# Fitting a helical minibinder to the Arabidopsis protein At3g56030

An arginine on a short loop marks one edge of this site on At3g56030, a mitochondrial pentatricopeptide repeat-containing protein from Arabidopsis thaliana. Beside it, the target's helices present a patch of alanines, leucines and other nonpolar residues, rimmed by more arginines and glutamates. A 120-residue minibinder was varied against this surface, and each mutant was compared with the baseline, meaning the best design up to that point. All structures and binding effects described here were computed, not measured.

Target sequence: STVNPNPTASPGRRTCVEFDNLIFKAGSSGDFEAVRRLLNSRVVNACFNTTATFKFLTNTDSYSSSLEDLRRILPQTDAGYTRKHSYETLIARLCKLGRIDDALVLINDMAIGEFGLSTCVFHPILNTLTKKNRIEEAWRVVELMRSHAIPVDVTSYNYFLTSHCYDGDVAEASRVLRKMEEEEEGVMSPDTRTYDALVLGACKSGRVEAAMAILRRMEEEGLSVLYATHAHVIGEMVESGYYALSVEFVMAYAGKDKRLDEENLGSLASKLIKRKRFKEAKMVLKEMSVRGLRMGDALREFHEKNVLQS

Starting binder: SPEEVEHLLKQALRRIEKLMEELEQLSKNLGDENLQEAAEDLYLALWFIYFALLRVRKGDTEKALELIDLAMKILEEAAKELQEAQDKTGNEDLSQAADRLKQAAQELRKAISQLREQLS

Co-folded model of the target and the binder:
Amino acid sequence: STVNPNPTASPGRRTCVEFDNLIFKAGSSGDFEAVRRLLNSRVVNACFNTTATFKFLTNTDSYSSSLEDLRRILPQTDAGYTRKHSYETLIARLCKLGRIDDALVLINDMAIGEFGLSTCVFHPILNTLTKKNRIEEAWRVVELMRSHAIPVDVTSYNYFLTSHCYDGDVAEASRVLRKMEEEEEGVMSPDTRTYDALVLGACKSGRVEAAMAILRRMEEEGLSVLYATHAHVIGEMVESGYYALSVEFVMAYAGKDKRLDEENLGSLASKLIKRKRFKEAKMVLKEMSVRGLRMGDALREFHEKNVLQS
Amino acid sequence: SPEEVEHLLKQALRRIEKLMEELEQLSKNLGDENLQEAAEDLYLALWFIYFALLRVRKGDTEKALELIDLAMKILEEAAKELQEAQDKTGNEDLSQAADRLKQAAQELRKAISQLREQLS
């Protein structure tokens, strides 16, 4: 049968989902001329690159052949910013596949071609390398950035800080901070991710007071504190046996963000119950009830049995 | 002046960085737990001195003072840990390390004095 299951679909106009599907099919079948045409035609319909655009590229076959075909057709697709974005999207896809050397080949293509390089094109490479603990390779990429006069930004440094602080390596984190300080003119300003990494590092080194001081600095800068950052501090306080302090901590932050309050108090109550700190857990659950905060089933059951009935 | 405070904080950062290198080497050679604790304290002091430097560059004198005070408290703890290691081992290189820590603390004290004059 040759019946098209969707013959009445949008005559003459394609949706962005339809373009993504067509690009996937063409790329998976090796029809890169069709990929080129689809990439060019989707722009007329205001459809641009997504994380799906190059998903047909995988590690399951002769993928170097597919990359070579893509490298041949990309200069023939789109123009200006859109074409630059296609290279950036492909670099990100290659990094997700773990193909760092191939991503660097595309960096070179961009550097030789009509495009300028920018810091953001290096971000997925640095992120992948630092997450895989390939720190020396990541620093070599930073040297490559400098050789092209590409500024190293706070996001680039944050990948290193997060990796080192996750490992509890405050010495290496400190060396990264020194490099950030040495950047000219003090353009480098710590952001939420910078402070989040340092809170984690302080917590991993068992220095709760330092972690709290960093949190206070985040607030003074007007930065939004990530839920994960609070979780690091709460977890460390409970792990270190600072149960009363942990209750004080969550109460000090309560009242400003209901979702944050639910996460902080709920998480703390659960950890206190697990540690058999029932007095402290009851205090937290009572406060959750007074503030009208949602409890998970386990916490609600504990609250009803142990707080409301006593 | 703001420029003098910035100079003092940068000097303190450099001295702490060199001290950290010295303590890492000594910790490997001596295996002393107090030296390990002192090195970790110095890394944290470095973080707060860096934050203070950022505030000085923004002209935020009051916040810079708070951060320098915190760094001083951490350096005081590091000094105690270093003294304990020196008492235990008698190592003369630890005396040099103690002198570098004292110099960094003096630079921070001068920065505090300068910043307090700015608030007057």

In the starting model, binder helix 2 laid L44, W47, F48, Y50 and F51 across the nonpolar patch, while its E37, E40 and D41 formed salt bridges with the loop arginine, target R207. Helix 1 flanked target R175 and R178, and helix 3 approached target R217 and E220.

## 1. L54R

Given L54R, the mutant was expected to fall short of the baseline in binding the target. The leucine, late in binder helix 2, had rested against target P190. Arginine kept that contact and added a salt bridge to target E184 and a hydrogen bond to the M188 backbone.

Elsewhere, binder L13, L46 and W47 lost their packing against target E181, R178 and G201, respectively. The new polar contacts may have come at the expense of the overall fit, though the local picture did not explain the loss. The starting design remained the baseline.

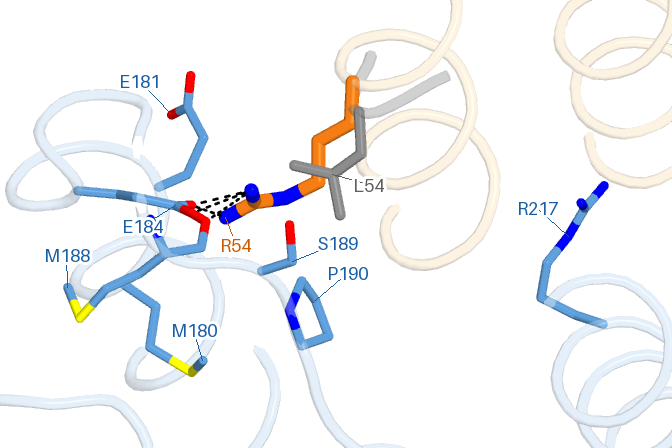
Binder L54R near target E184, M188 and P190, with the old side chain in gray, the new one in orange and target residues in blue. Dashes in these pictures mark polar contacts in a single prediction; the discussion ignores those that don't recur across predictions.

## 2. Y50V/R57H

Carrying Y50V/R57H, the binder formed a predicted interaction slightly stronger than that of the baseline. On helix 2, valine kept the tyrosine's contacts with target L177 and E181 but no longer reached P190. Histidine gave up the arginine's salt bridge to target E181 and found no lasting partner.

Binder L54 picked up target M188, but the changes were mostly losses and offered no clear reason for the small gain. Both substitutions were carried forward.

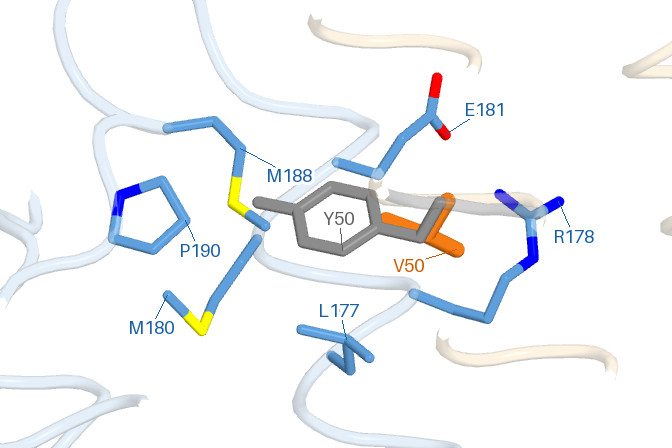
Binder Y50V beside target L177, E181 and P190.

## 3. E40L/L44W/L54Y/K63Q

Mutant E40L/L44W/L54Y/K63Q behaved in the modelling as a poorer binder than the baseline. On helix 2, L40 traded a salt bridge with target R207 for packing against V170, S205 and R207. Binder W44 added target V170 and S205 to the leucine's contacts, and binder Y54 hydrogen-bonded to the target M188 backbone. On helix 3, Q63 settled against target E220, which the lysine had only grazed.

Binder E37 also lost a backbone hydrogen bond to target R207, so weaker polar pairing around that arginine was one plausible cost, although no substitution was isolated. None was kept.

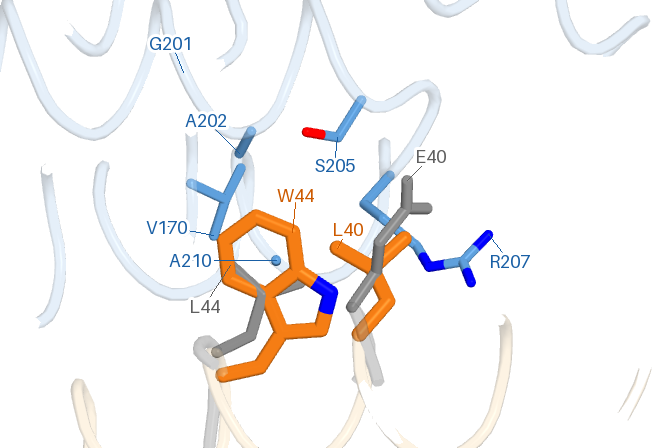
Binder L44W and E40L among target V170, S205, R207 and A210.

## 4. L13Y/M20A/V50Y/H57R/E81K

When L13Y/M20A/V50Y/H57R/E81K was introduced into the baseline, predicted binding improved. Two substitutions reversed mutant 2, returning binder Y50 to target P190 and binder R57 to its salt bridge with target E181. On helix 1, Y13 kept the leucine's packing against target R178 and added a hydrogen bond to the S174 backbone. Position 20 had no stable target contact before or after, and K81 on helix 3 put a positive charge near target R207.

Binder E21 and Y43 also gained polar contacts with target R175. Better engagement of that target helix may have outweighed any charge repulsion, but the credit belonged to the set. All five entered the baseline.

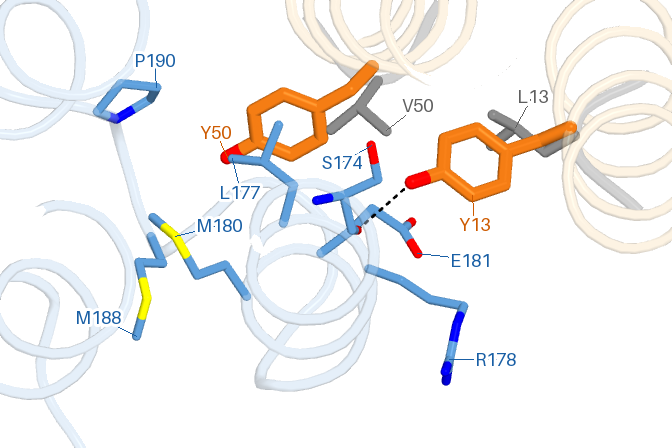
Binder V50Y and L13Y facing target S174, R178, E181 and P190.

## 5. E17Q/Y43S/F48I/E66M

The prediction for E17Q/Y43S/F48I/E66M was that it made the design bind far worse. No reliable placement on the target emerged, so only the old contacts could be read. Binder E17 had formed a salt bridge with target R178, binder Y43 had covered target V170, A171 and S174, and binder F48 had lain on target A210, A213 and I214. Binder E66 had sat near the like charge of target E220.

Removing an ion pair and two aromatic rings together probably stripped away too much support. The mutant was discarded.

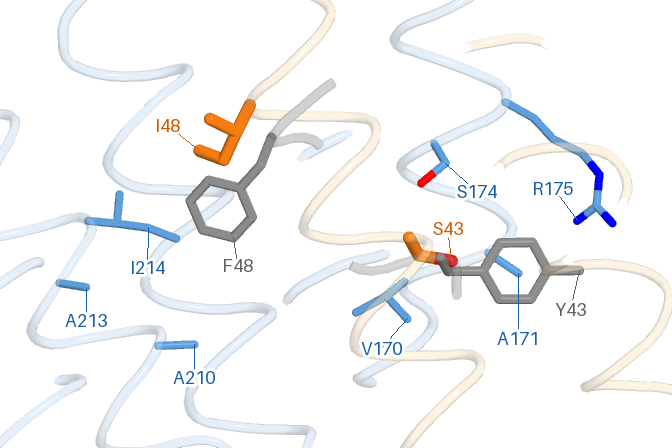
Binder Y43S and F48I with target V170, A171, S174, A210, A213 and I214.

## 6. E17Y/E24M/Y43K

Given E17Y/E24M/Y43K, the mutant was expected to fall far short of the baseline, and its position on the target was again too uncertain to interpret. Helix 1 lost E17, the partner of target R178, and E24, which had only skimmed target A171 and R175. On helix 2, lysine replaced the ring that had covered target V170 and A171.

Taking away acids and adding a base beside two target arginines was probably a poor electrostatic match. Mutants 5 and 6 both altered binder positions 17 and 43, which implicated that pair without separating them. The baseline stood.

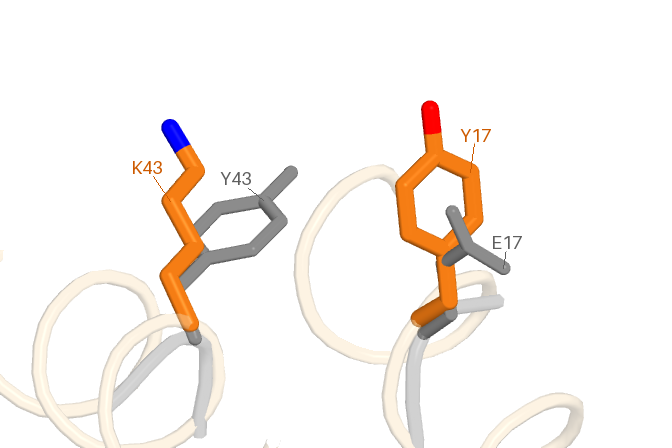
Binder Y43K and E17Y, with the old binder laid onto the new pose and no target residue near enough to draw.

## 7. Y13L/L46F

Carrying Y13L/L46F, the binder formed a modelled interaction that about matched the baseline's. Leucine at 13 gave up the tyrosine's contacts with target S174 and R178. Phenylalanine at 46 reached those same residues from helix 2, where leucine had hardly met the target.

One ring thus appeared to stand in for another over the same stretch of surface, while binder Y43 lost its hydrogen bonds to target S174 and R175. The baseline was retained.

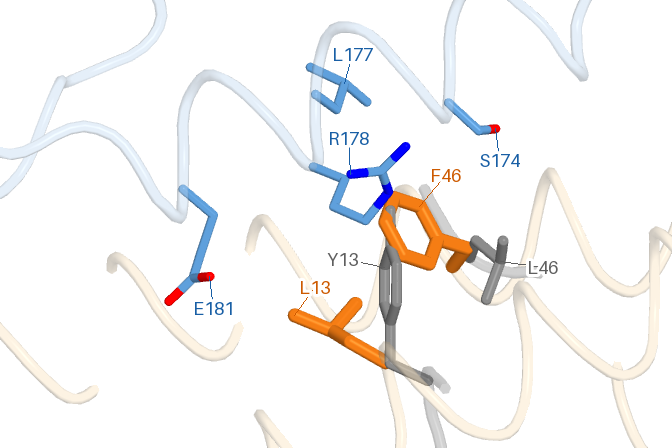
Binder Y13L and L46F around target S174, L177, R178 and E181.

## 8. Y50F

Mutant Y50F behaved in the calculations as a binder roughly equivalent to the baseline. Without its hydroxyl, this helix 2 ring still lay against target L177 and E181 but lost P190.

Together with the valine tolerated in mutant 2, this suggested that nonpolar packing at binder position 50 was sufficient and that reaching the proline was optional. Tyrosine stayed.

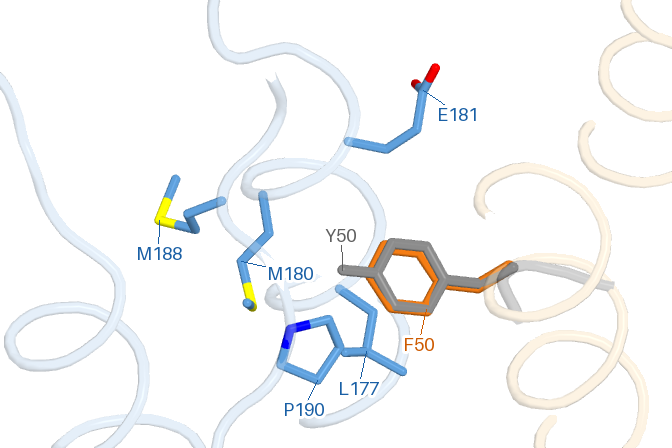
Binder Y50F next to target L177, E181 and P190.

## 9. Y13L/L46F/F48W/I74Y

When Y13L/L46F/F48W/I74Y was introduced, computed binding improved slightly. The first two substitutions repeated the exchange of rings over target S174 and R178. Binder W48 covered target A210, A213 and I214, as phenylalanine had. On helix 3, Y74 came within grazing distance of target R207, E209 and A210, where isoleucine had made no lasting contact.

Since Y13L/L46F alone had been neutral, the gain probably involved position 48, position 74 or their combination with that pair. All four were carried forward.

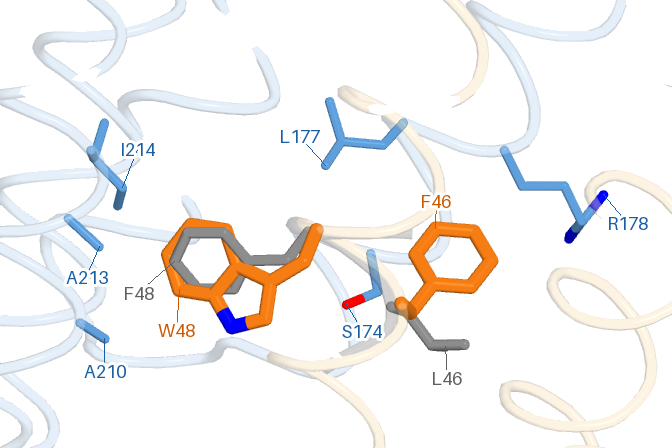
Binder F48W and L46F with target S174, R178, A210, A213 and I214.

## 10. E24W/L44D/F46M/Y50F

E24W/L44D/F46M/Y50F was predicted to make the design bind far worse, and it yielded no trustworthy bound arrangement. Binder L44 had packed against target R207 and A210, and binder F46 against target S174 and R178. Binder E24 had been peripheral, and Y50F had been neutral on an earlier baseline.

L44D was the natural suspect, since a short carboxylate is costly to bury against nonpolar surface even with an arginine nearby. The accompanying substitutions left that unproven, and the set was dropped.

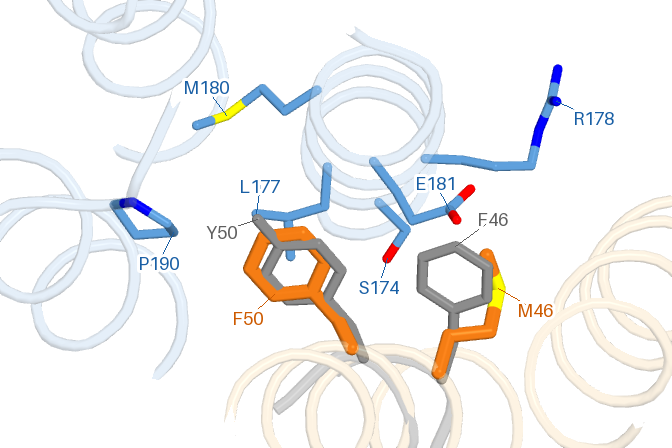
Binder Y50F and F46M with target S174, L177, R178, E181 and P190.

## 11. W47I/W48I

Given W47I/W48I, the mutant was expected to bind less well than the baseline. In the middle of helix 2, W47 had spanned target V170, S174, L177, L198 and I214 and hydrogen-bonded to S174. Isoleucine reached only L177 and L198. Binder I48 kept target A210 and I214 but lost A213.

The smaller, branched side chains apparently could not fill the space the rings had occupied, and binder Y43 and Y50 each lost some packing as well. Neither substitution was kept.

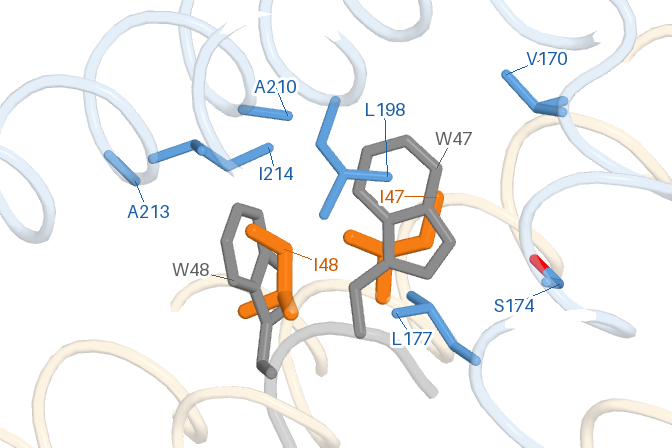
Binder W47I and W48I over target S174, L177, L198, A213 and I214.

## 12. W48F/L67M

Carrying W48F/L67M, the binder had a predicted interaction on a par with the baseline's. Phenylalanine covered the same target A210, A213 and I214 as tryptophan, and methionine on helix 3 took over the leucine's packing against target R217.

Binder R55 and K58 lost salt bridges to target E220 and E221, respectively, while binder E37 gained one to target R207. These shifts at the rim had little apparent net effect, and the baseline was unchanged.

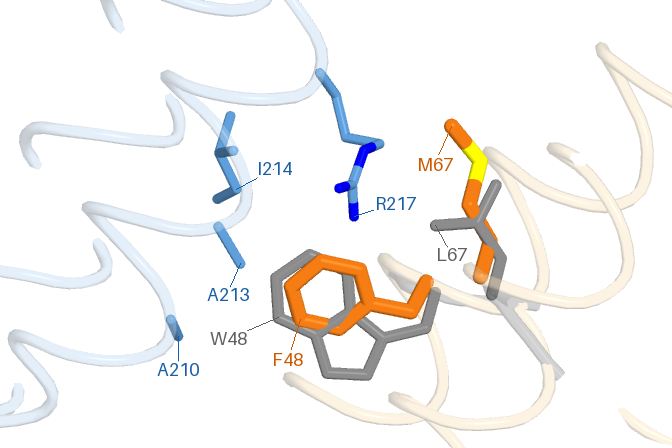
Binder W48F and L67M beside target A210, A213, I214 and R217.

## 13. E21M/W48F

Mutant E21M/W48F was modelled as about the equal of the baseline. On helix 1, methionine gave up the glutamate's salt bridge with target R175 and merely brushed that residue. Binder F48 again preserved the tryptophan's contacts.

The lost ion pair seemed dispensable here, perhaps because exposed charges are already well solvated, or because binder E66 gained a bridge to target R217. The mutant was not adopted.

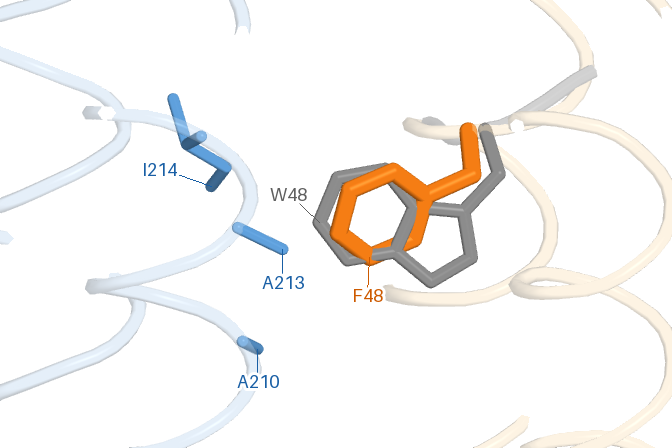
Binder W48F against target A210, A213 and I214.

## 14. W48F/R55M

When W48F/R55M was introduced, predicted binding was left essentially unchanged. Late in helix 2, M55 surrendered the arginine's salt bridges with target E220 and E221, keeping only a glancing contact with E221. Binder F48 held the usual nonpolar patch.

Three neutral mutants now shared W48F, suggesting that either ring served at that position. The baseline again stayed in place.

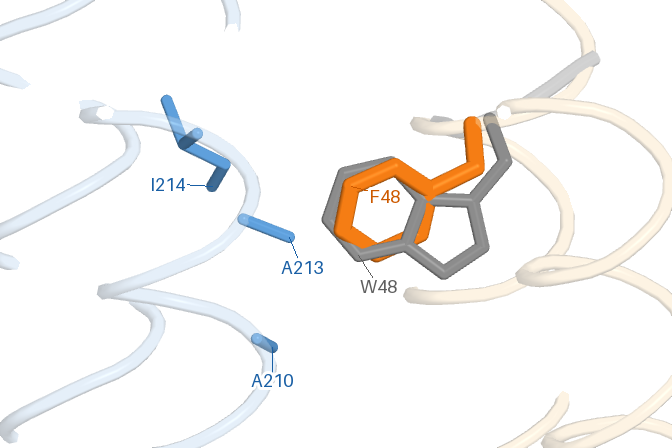
Binder W48F with target A210, A213 and I214 alongside.

## 15. L13M/L44M/W48F/L54R/R55M

By the computed comparison, L13M/L44M/W48F/L54R/R55M made the design bind slightly better. Binder M44 kept the leucine's contacts with target R207 and A210 and extended to V170 and A202, as a flexible nonpolar chain can. Binder R54 retained target P190 and hydrogen-bonded to S189 and the backbones of G186 and M188. Binder M55 exchanged its predecessor's salt bridges for packing against target R217, while F48 kept its patch and M13 lost a marginal contact.

L54R alone had been unfavorable in mutant 1. Here it engaged the target loop differently and no longer had an arginine next door at 55, so context may have mattered, or the other substitutions may have offset its cost. All five were carried forward.

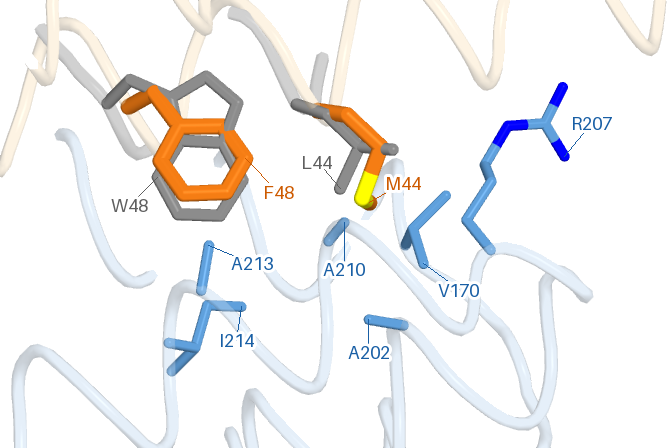
Binder L44M and W48F among target V170, A202, R207, A210, A213 and I214.

## 16. E6K/D60S/K73R

Given E6K/D60S/K73R, the mutant was expected to roughly equal the baseline in binding. These positions lay in binder helix 1, a loop and helix 3, respectively, and none engaged the target steadily before or after.

Binder L67 lost its packing against target R217, but neither that nor the more positive net charge had an evident effect. The substitutions were left behind.

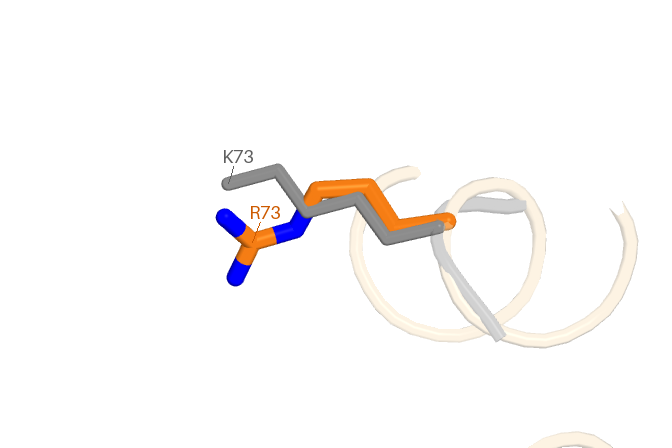
Binder K73R, with no target residue close enough to be shown.

## 17. R15M

Carrying R15M, the binder formed a predicted interaction much like the baseline's. Neither side chain at this helix 1 position made a persistent target contact, which fitted the neutral result.

Nearby, binder K10 and E24 gained salt bridges with target E181 and R175, respectively, while farther off binder E40 lost its hydrogen bond to target S205. The substitution was not retained.

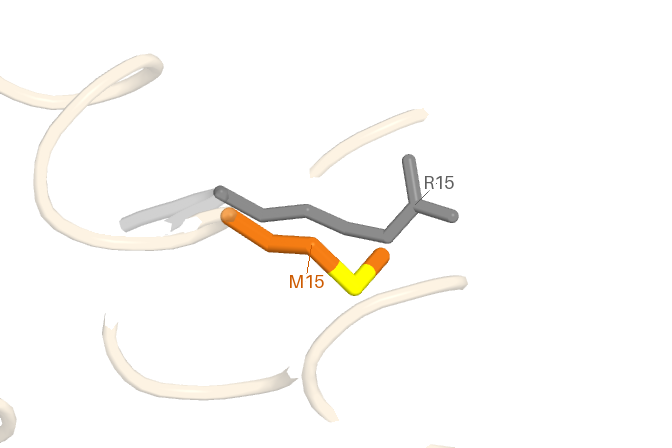
Binder R15M, with no target residue within drawing distance.

## The final design and what the target wants

The best design overall was mutant 15, which had a confidently modelled interface and was predicted to bind far better than the start. Its net substitutions were L13M/M20A/L44M/L46F/L54R/R55M/I74Y/E81K.

Final binder: SPEEVEHLLKQAMRRIEKLAEELEQLSKNLGDENLQEAAEDLYMAFWFIYFALRMVRKGDTEKALELIDLAMKYLEEAAKKLQEAQDKTGNEDLSQAADRLKQAAQELRKAISQLREQLS

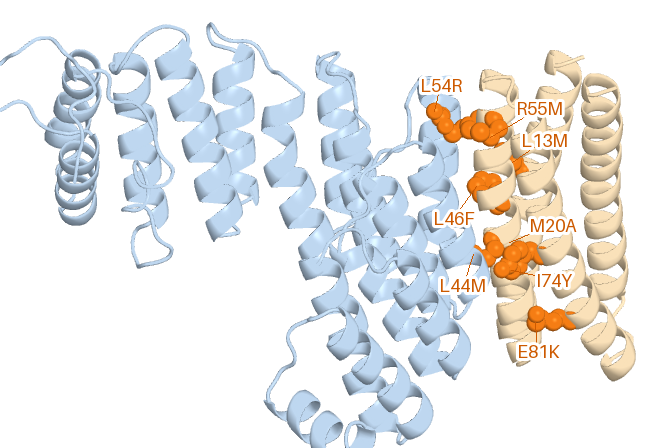
The whole final complex, with the target in pale blue, the binder in pale orange and side chains that differ from the start as orange spheres.

The predictions favored an aromatic face on binder helix 2. At its center, W47 spanned the target's nonpolar patch and hydrogen-bonded to S174. Around it, Y43 covered target V170 and A171, phenylalanine or tryptophan at 48 covered target A210, A213 and I214, and F51, which was never varied, met target Y195 and L198. Leucine or methionine suited binder position 44, and position 50 accepted tyrosine, phenylalanine or valine. A ring at either 13 or 46 could cover target R178.

At the rim, the favored designs kept acids opposite target arginines, with binder E37, E40 and D41 around R207 and binder E17 against R178. The salt bridges from binder positions 21, 55 and 57 appeared expendable, arginine at 54 was favored only in combination, and surface substitutions away from the interface changed little.

The predictions argued against shrinking the rings at binder positions 43, 47 and 48, placing a charge at 44, or removing the acids at 17 and 40. Each of these warnings came from substitutions made in groups, so they applied most firmly to the arrangement as a whole: broad rings on the target's nonpolar center, with acids facing the arginines on either side.